Student: The site on the phosphatase NudJ mixes exposed hydrocarbon side chains with charged and polar ones. How can a binder cover the greasy parts while compensating the polar groups for the water they lose?

The target is: MTWKPNVTVAAVIEQDDKYLLVEEIPRGTAIKLNQPAGHLEPGESIIQACSREVLEETGHSFLPEVLTGIYHWTCASNGTTYLRFTFSGQVVSFDPDRKLDTGIVRAAWFSIDEIRAKQAMHRTPLVMQCIEDYHAGKRYPLDILQYYD

The starting minibinder, 80 residues long, is: SREEARELAKRFYRLGPEALLAAARRLMREASGKQEYADIFVPAMSVALDLMRRDRARAEGYRRVKDALVRIFREYDRAQ

Predicted complex (target, then binder):
């Protein structure tokens, strides 16, 4: 019986005062609003994982440029501990016909007012916290993240 | 596949920044569709950029190469 945290990645992607978010249905429940996000998988760097999750969940090709925060958080409802690395950067292409990952209802751009109005739908409190930290200008260089194959 | 992208990134990284940009332009002209571009080529370039940023000998050129790659990707996306 070995306890391990879930290492996840997420992206705060802003264009023209709108943020790229996903509407998802985790485990057959109500639709939740979240950043594009997912687990780190074997054989990839944390930065690579972020680009992969954005593509799979939104159809956008994303180039991370900065780390905006690292969030150590335990979900009260199930006791799961997450270590979430959040990035920002540039989307460089979009495939609107791409089949999105299982459980993703849609990806769309939301204004900050729309995001606040949908607070009851937020997957976690981190949805808003990540945006607020980005808005406050928190940017950290990616070179702190080293990957040894 | 992710394995294909990783192997391609190692080739790009070994070539250095100027050769990487030339390879990017060539592969964009040759890509068979948006899925190959998104699933293989963009991730491979992202990995190569990551390796360049961490290598002190190549880090000076990283920002220039990244900006040029972003332009190339956006030109390809607009053309599709």
């Amino acid at each position: 019986m070995t306890w391990k945290p879930n290492v996840t990645v997420a992206a705060v992607i802003e264009q023209d005062d709108k943020y790229l978010l996903v509407e998802e249905i985790p485990r057959g429940t109500a639709i939740k609003l979240n950043q594009p996000a997912g687990h780190l998988e074997p054989g990839e760097s944390i930065i690579q994982a972020c680009s992969r999750e954005v593509l799979e969940e939104t159809g956008h090709s994303f180039l991370p440029e900065v780390l905006t925060g690292i969030y150590h958080w335990t979900c009260a409802s199930n006791g799961t501990t997450y270590l979430r690395f959040t990035f920002s950067g540039q989307v460089v292409s979009f495939d609107p016909d791409r089949k999105l990952d299982t459980g993703i209802v849609r990806a769309a751009w939301f204004s900050i007012d729309e995001i606040r109005a949908k607070q009851a739908m937020h997957r976690t409190p981190l949805v808003m916290q990540c945006i607020e930290d980005y808005h406050a200008g928190k940017r950290y260089p990616l070179d702190i993240l080293q990957y040894y194959d | 596949s992710r394995e294909e992208a990783r192997e391609l990134a190692k080739r790009f990284y070994r070539l250095g920044p100027e050769a990487l940009l030339a390879a990017a332009r060539r592969l964009m002209r040759e890509a068979s569709g948006k899925q190959e571009y998104a699933d293989i080529f963009v991730p491979a370039m992202s990995v190569a950029l990551d390796l360049m940023r961490r290598d002190r000998a190549r880090a000076e050129g990283y920002r220039r190469v990244k900006d040029a790659l972003v332009r190339i990707f956006r030109e390809y996306d607009r053309a599709q």

Tutor: We can judge mutations to the binder in turn, each against the best design so far. All the structures and changes in binding are predicted, not measured.

Student: Could Arg74Ala boost affinity for the target?

Tutor: No, it likely reduces binding. Arg74, on binder helix 4, hydrogen bonds to the target's Gln90 and Val91 backbone and rests against Val92. Alanine is probably too short to replace any of that, and the design has no reliable placement on the target.

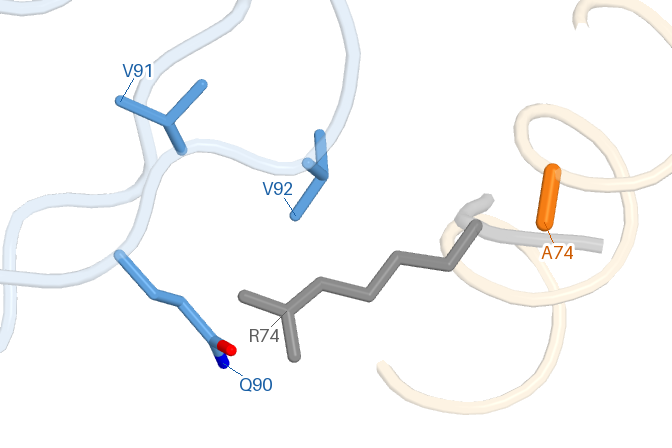
Arg74Ala, with the old side chain gray, the new one orange, and target Gln90, Val91 and Val92 blue. Throughout, dashed lines are the polar contacts of just the one model drawn; a bond that most other predictions lack is treated as absent in the text.

Student: Would Arg74Val be a gain or a loss?

Tutor: A predicted loss, again with an uncertain binding position. Valine offers more hydrocarbon than alanine, but its side chain cannot supply arginine's hydrogen bonds either.

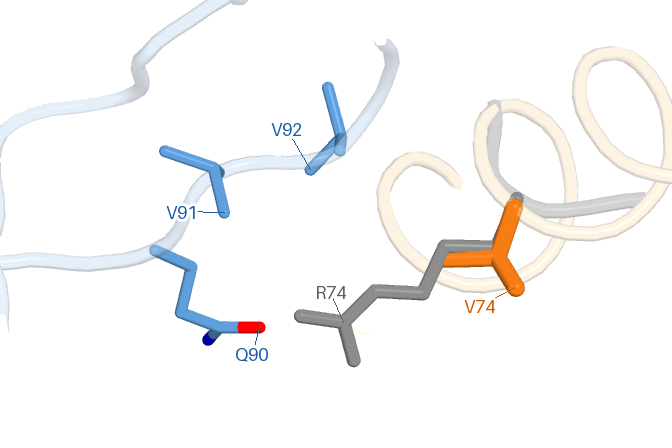
Arg74Val beside target Gln90, Val91 and Val92.

Student: Is Ser46Glu an upgrade?

Tutor: No, it is modelled as a downgrade. Ser46, on binder helix 3, only grazes target Ser51 and Leu63. No dependable complex emerges with glutamate, whose size and charge may be awkward beside the leucine.

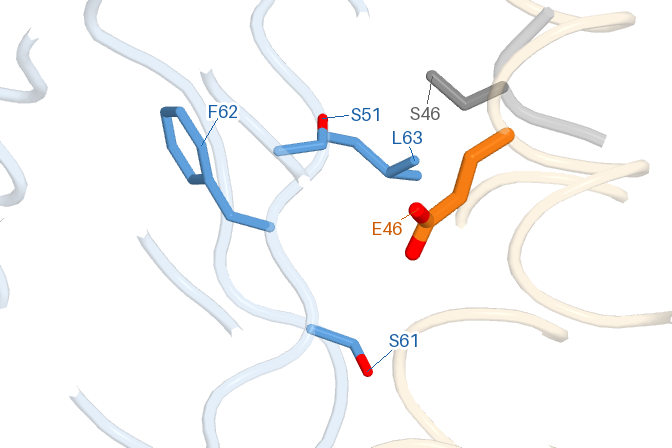
Ser46Glu laid onto the earlier pose, with target Ser51, Ser61, Phe62 and Leu63.

Student: I only have budget for designs that improve binding. Does Asp50Ile qualify?

Tutor: It doesn't; predicted binding goes down. Asp50 on binder helix 3 brushes target Ile47. Isoleucine might seem a natural partner there, yet the pose becomes uncertain, hinting that this position prefers a polar group.

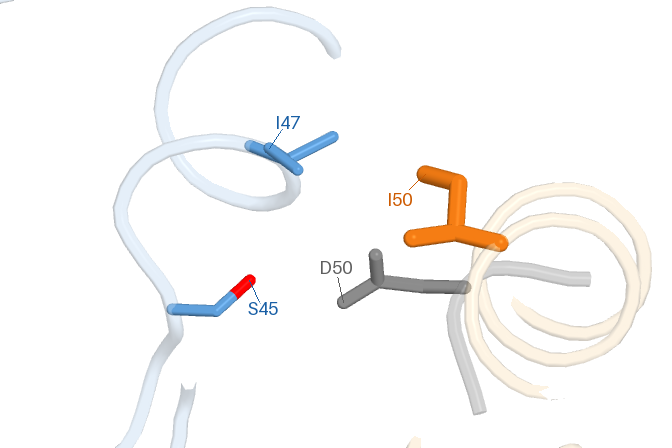
Asp50Ile near target Ser45 and Ile47.

Student: Is Gln35Arg bad news for binding?

Tutor: No, the prediction is good news, and this becomes the best design so far. Gln35 on binder helix 3 has no lasting target contact, while arginine sits near target Arg98. Like charges should repel, so the contacts don't explain the gain.

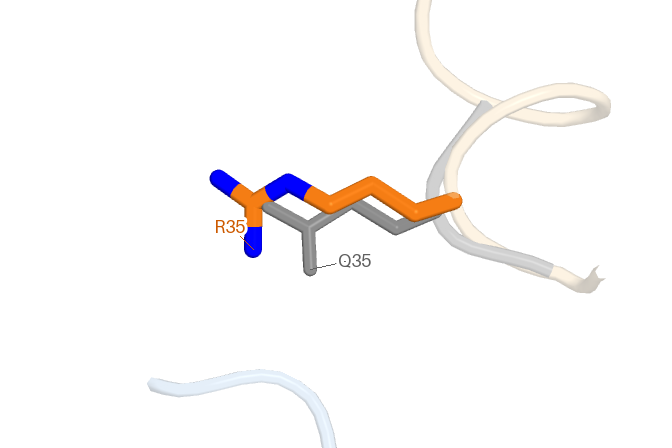
Gln35Arg, with no target residue close enough to draw.

Student: Could Tyr37Phe strengthen binding?

Tutor: Yes, it likely does, and it is carried forward. Either ring, on binder helix 3, lies against target Ser93. With the hydroxyl gone, binder Asp77 gains a hydrogen bond to that serine, although binder Val70 loses contact with target Gln90. The new bond may account for the benefit.

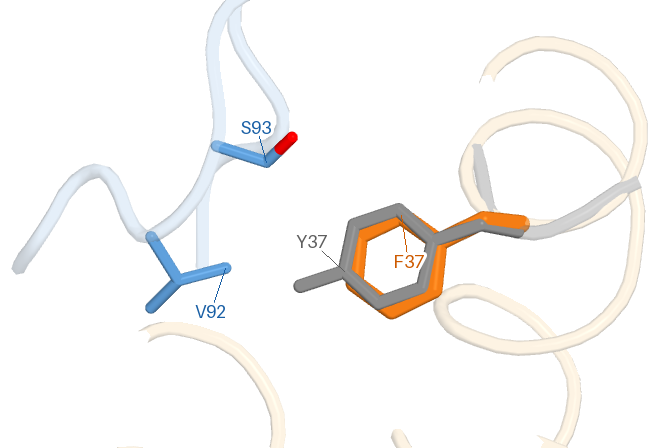
Tyr37Phe beside target Val92 and Ser93.

Student: Is Ser46Thr a gain or a loss?

Tutor: A computed loss. The binder's serine skims target Leu63, and threonine skims both Leu63 and Ser51, which explains little. Since glutamate also fares worse, a very small side chain may fit best.

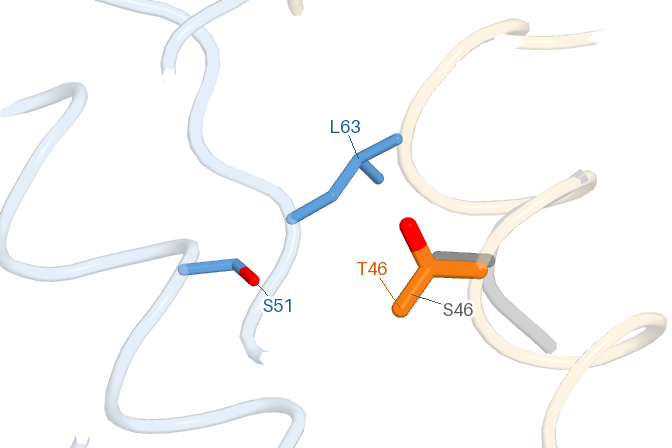
Ser46Thr with target Ser51 and Leu63.

Student: Is Arg74Ile an upgrade over the best design so far?

Tutor: No, a large predicted downgrade, with no trustworthy pose. Like alanine and valine, isoleucine cannot reproduce the hydrogen bonds to target Gln90 and Val91.

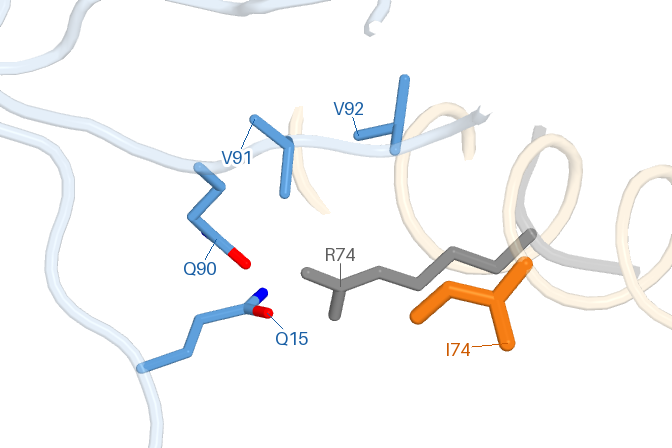
Arg74Ile laid onto the earlier pose, with target Gln15, Gln90, Val91 and Val92.

Student: Does Asp77Gln earn a place in my budget?

Tutor: It doesn't; expected binding falls. On binder helix 4, glutamine still touches target Ser93 and bonds to the Phe94 backbone, but loses aspartate's hydrogen bond to Ser93. That seems to outweigh a new salt bridge between binder Lys34 and target Asp97.

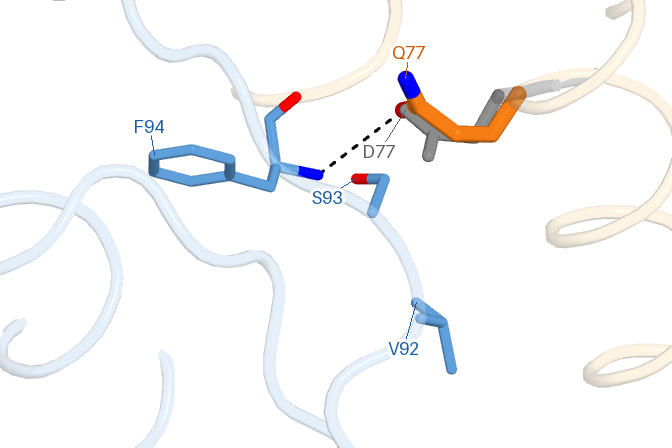
Asp77Gln beside target Val92, Ser93 and Phe94.

Student: Does Tyr13Arg spell bad news?

Tutor: No, it brings a large predicted gain and is kept. Tyr13 on binder helix 1 has no consistent target partner, whereas arginine hydrogen bonds to target Gln48 and lies against Tyr147, contacts suited to its long reach and flat, polar tip.

The binder also shifts. Its Arg2 gains a salt bridge to target Glu53 and packing against Arg52 and Glu56, while its Phe37 leaves target Ser93 and its Lys66 gives up packing and a salt bridge with target Glu65. The benefit may come from this whole rearrangement.

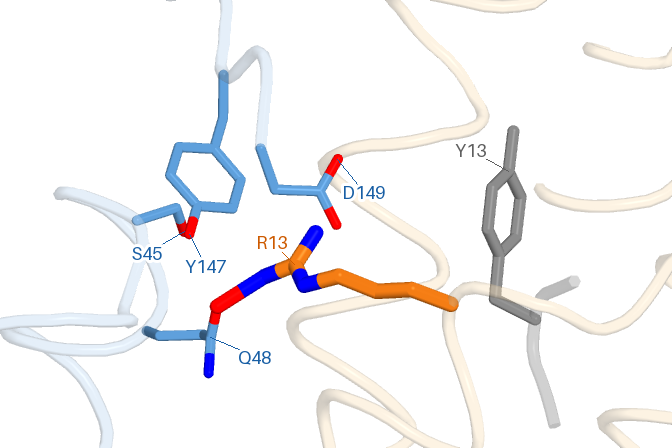
Tyr13Arg, with the old binder laid onto the new pose, near target Ser45, Gln48, Tyr147 and Asp149.

Student: Could Asp39Tyr raise affinity?

Tutor: No, it likely lowers it sharply. Asp39 on binder helix 3 forms a salt bridge with target Arg98. Bulky, neutral tyrosine cannot, which may be why the design finds no convincing placement.

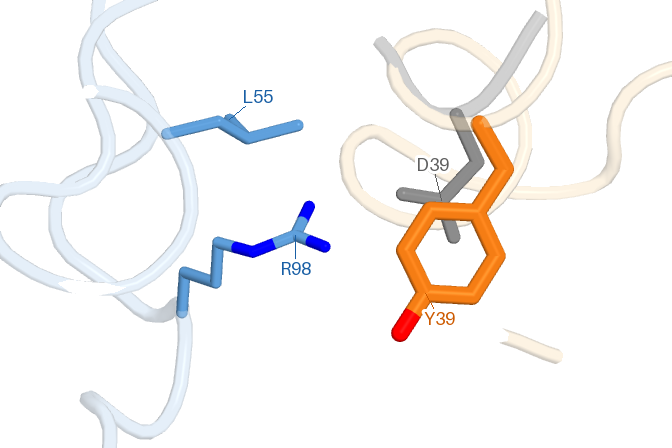
Asp39Tyr laid onto the earlier pose, with target Leu55 and Arg98.

Student: Would binding gain or lose from Lys34Tyr?

Tutor: It is predicted to lose heavily. Lys34 on binder helix 3 hydrogen bonds to the target's Phe94 backbone and rests on Asp95. Tyrosine leaves the pose in doubt; a rigid ring probably cannot follow lysine's flexible path.

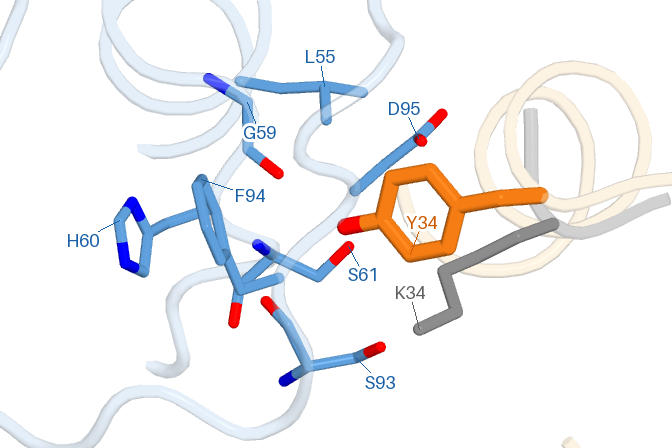
Lys34Tyr laid onto the earlier pose, with target residues including Ser93, Phe94 and Asp95.

Student: Is Arg2His an upgrade?

Tutor: No, it is a sideways move in the predictions, so arginine stays. Arg2 on binder helix 1 forms salt bridges with target Glu41, Glu53, Glu56 and Asp101, but lies near the target's positive Arg52. Histidine drops those bridges, keeps the packing against Arg52 and Glu56, and hydrogen bonds to both. New bonds and less repulsion may balance the lost attraction.

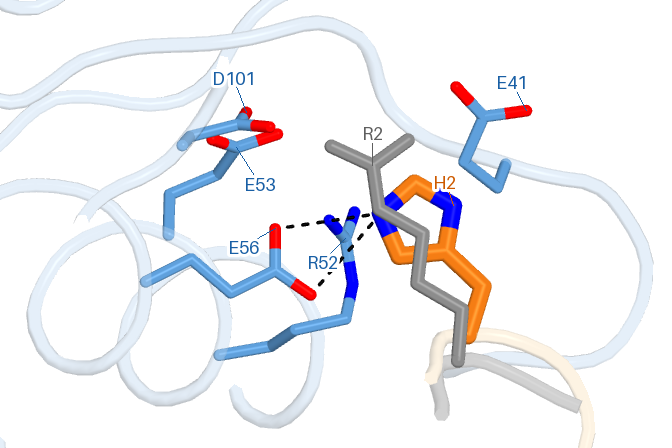
Arg2His among target Glu41, Arg52, Glu53, Glu56 and Asp101.

Student: Does Arg74Leu qualify for my budget?

Tutor: It doesn't; computed binding drops steeply, and no reliable pose remains. In the shifted complex, binder Arg74 only brushes target Gln90, Val91 and Val92, so lost contacts don't explain so large a drop. Every replacement tried is nonpolar, suggesting that charge or polarity matters here.

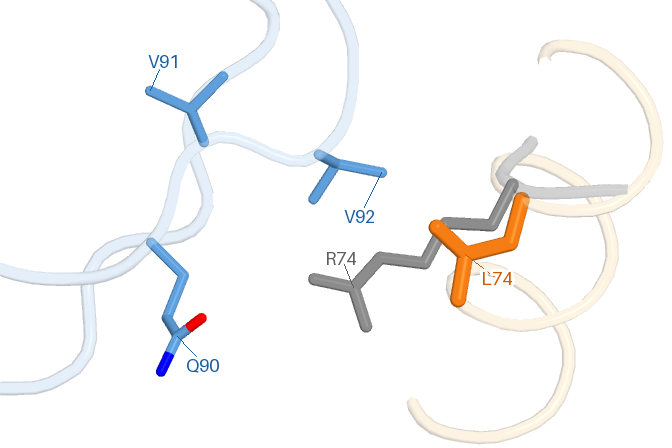
Arg74Leu laid onto the earlier pose, with target Gln90, Val91 and Val92.

Student: Is Lys34Pro bad news?

Tutor: Yes, predicted binding is far weaker and the placement unclear. Proline cannot donate lysine's hydrogen bond to the target's Phe94 backbone and may distort the helix. As with tyrosine, a long, flexible side chain is lost.

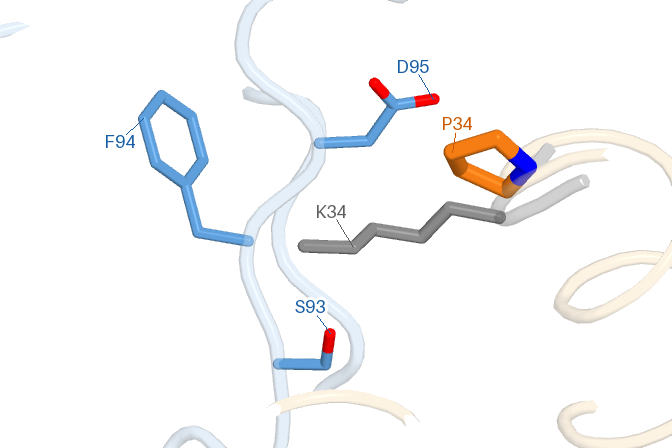
Lys34Pro laid onto the earlier pose, with target Ser93, Phe94 and Asp95.

Student: Could Ala38Lys boost binding?

Tutor: No, it likely weakens it greatly. Ala38 on binder helix 3 sets its methyl group against target Leu55. Lysine yields no credible complex, perhaps because there is little room for a long, charged chain.

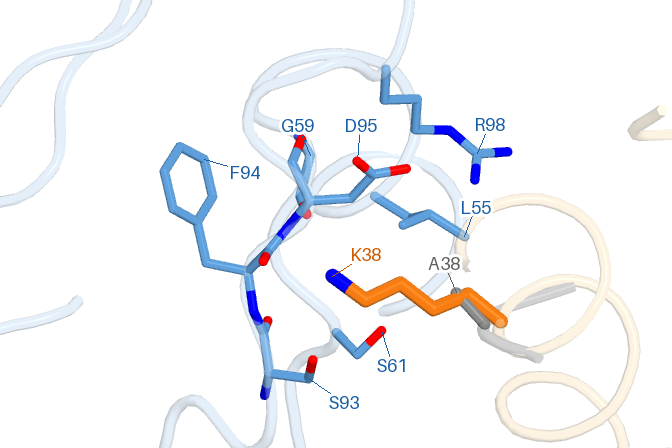
Ala38Lys laid onto the earlier pose, with target residues including Leu55, Ser61 and Arg98.

Student: Would Met45Arg be a gain or a loss?

Tutor: A large modelled loss. Met45 on binder helix 3 covers target Leu63 and Pro64. Arginine's placement is uncertain, but burying a charge against that nonpolar patch would probably be costly.

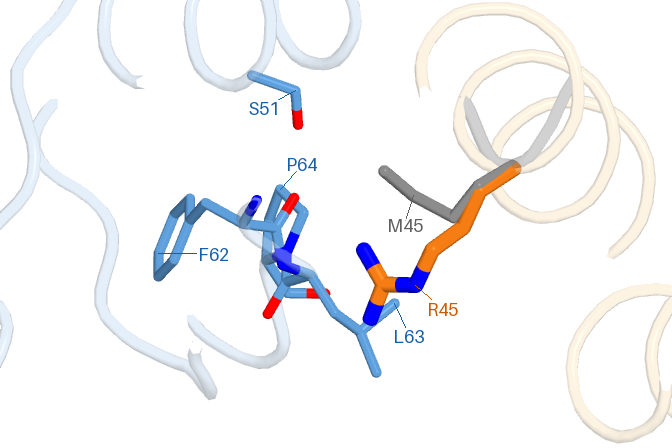
Met45Arg laid onto the earlier pose, with target Ser51, Phe62, Leu63 and Pro64.

Student: Is Phe41Ile an upgrade?

Tutor: No, it is a major predicted downgrade. Phe41 on binder helix 3 reaches target Ser61 and Val92, while isoleucine holds no steady contact, apparently being too short. Binder Met45 also trades target Pro64 for Val92.

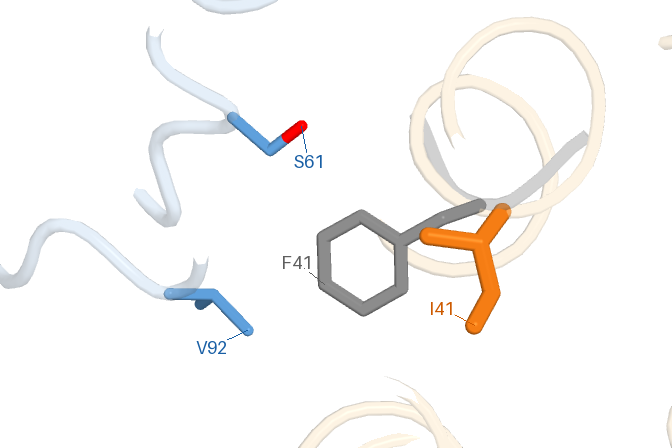
Phe41Ile with target Ser61 and Val92.

Student: Which design is best overall?

Tutor: The one with Gln35Arg + Tyr37Phe + Tyr13Arg, predicted to bind far better than the start.

Its sequence is: SREEARELAKRFRRLGPEALLAAARRLMREASGKREFADIFVPAMSVALDLMRRDRARAEGYRRVKDALVRIFREYDRAQ

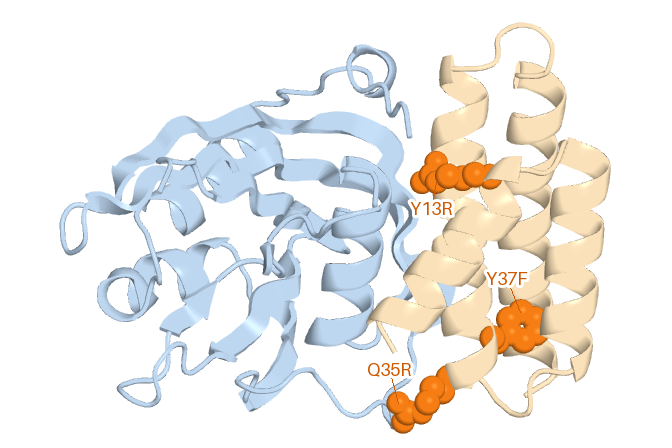
The final complex, with the target pale blue, the binder pale orange and the side chains that differ from the start as orange spheres.

Student: So what does this target want from a binder?

Tutor: The predictions favor a closely fitted, nonpolar center on binder helix 3: small Ala38 against target Leu55, aromatic Phe41 against target Ser61 and Val92, and Met45 over target Leu63 and Pro64. Binder Val42, Leu49, Val70 and Phe73 extend that surface, and binder Arg53 and Arg54 hold the target's C-terminal stretch, though no mutation tests these.

Around the center, they favor matched polar partners: Asp39 for target Arg98, Asp77 for target Ser93, Lys34 for the target's Phe94 backbone, Asp50 for target Ser45, and Arg13 for target Gln48 and Tyr147. They also prefer binder Arg35, Phe37 and Arg74, for less evident reasons, while position 2 accepts arginine or histidine.

They argue against enlarging binder positions 38 and 46, putting charge at 45, removing the ring at 41, placing tyrosine or proline at 34, neutralizing 39 or 77, and making 50 or 74 nonpolar.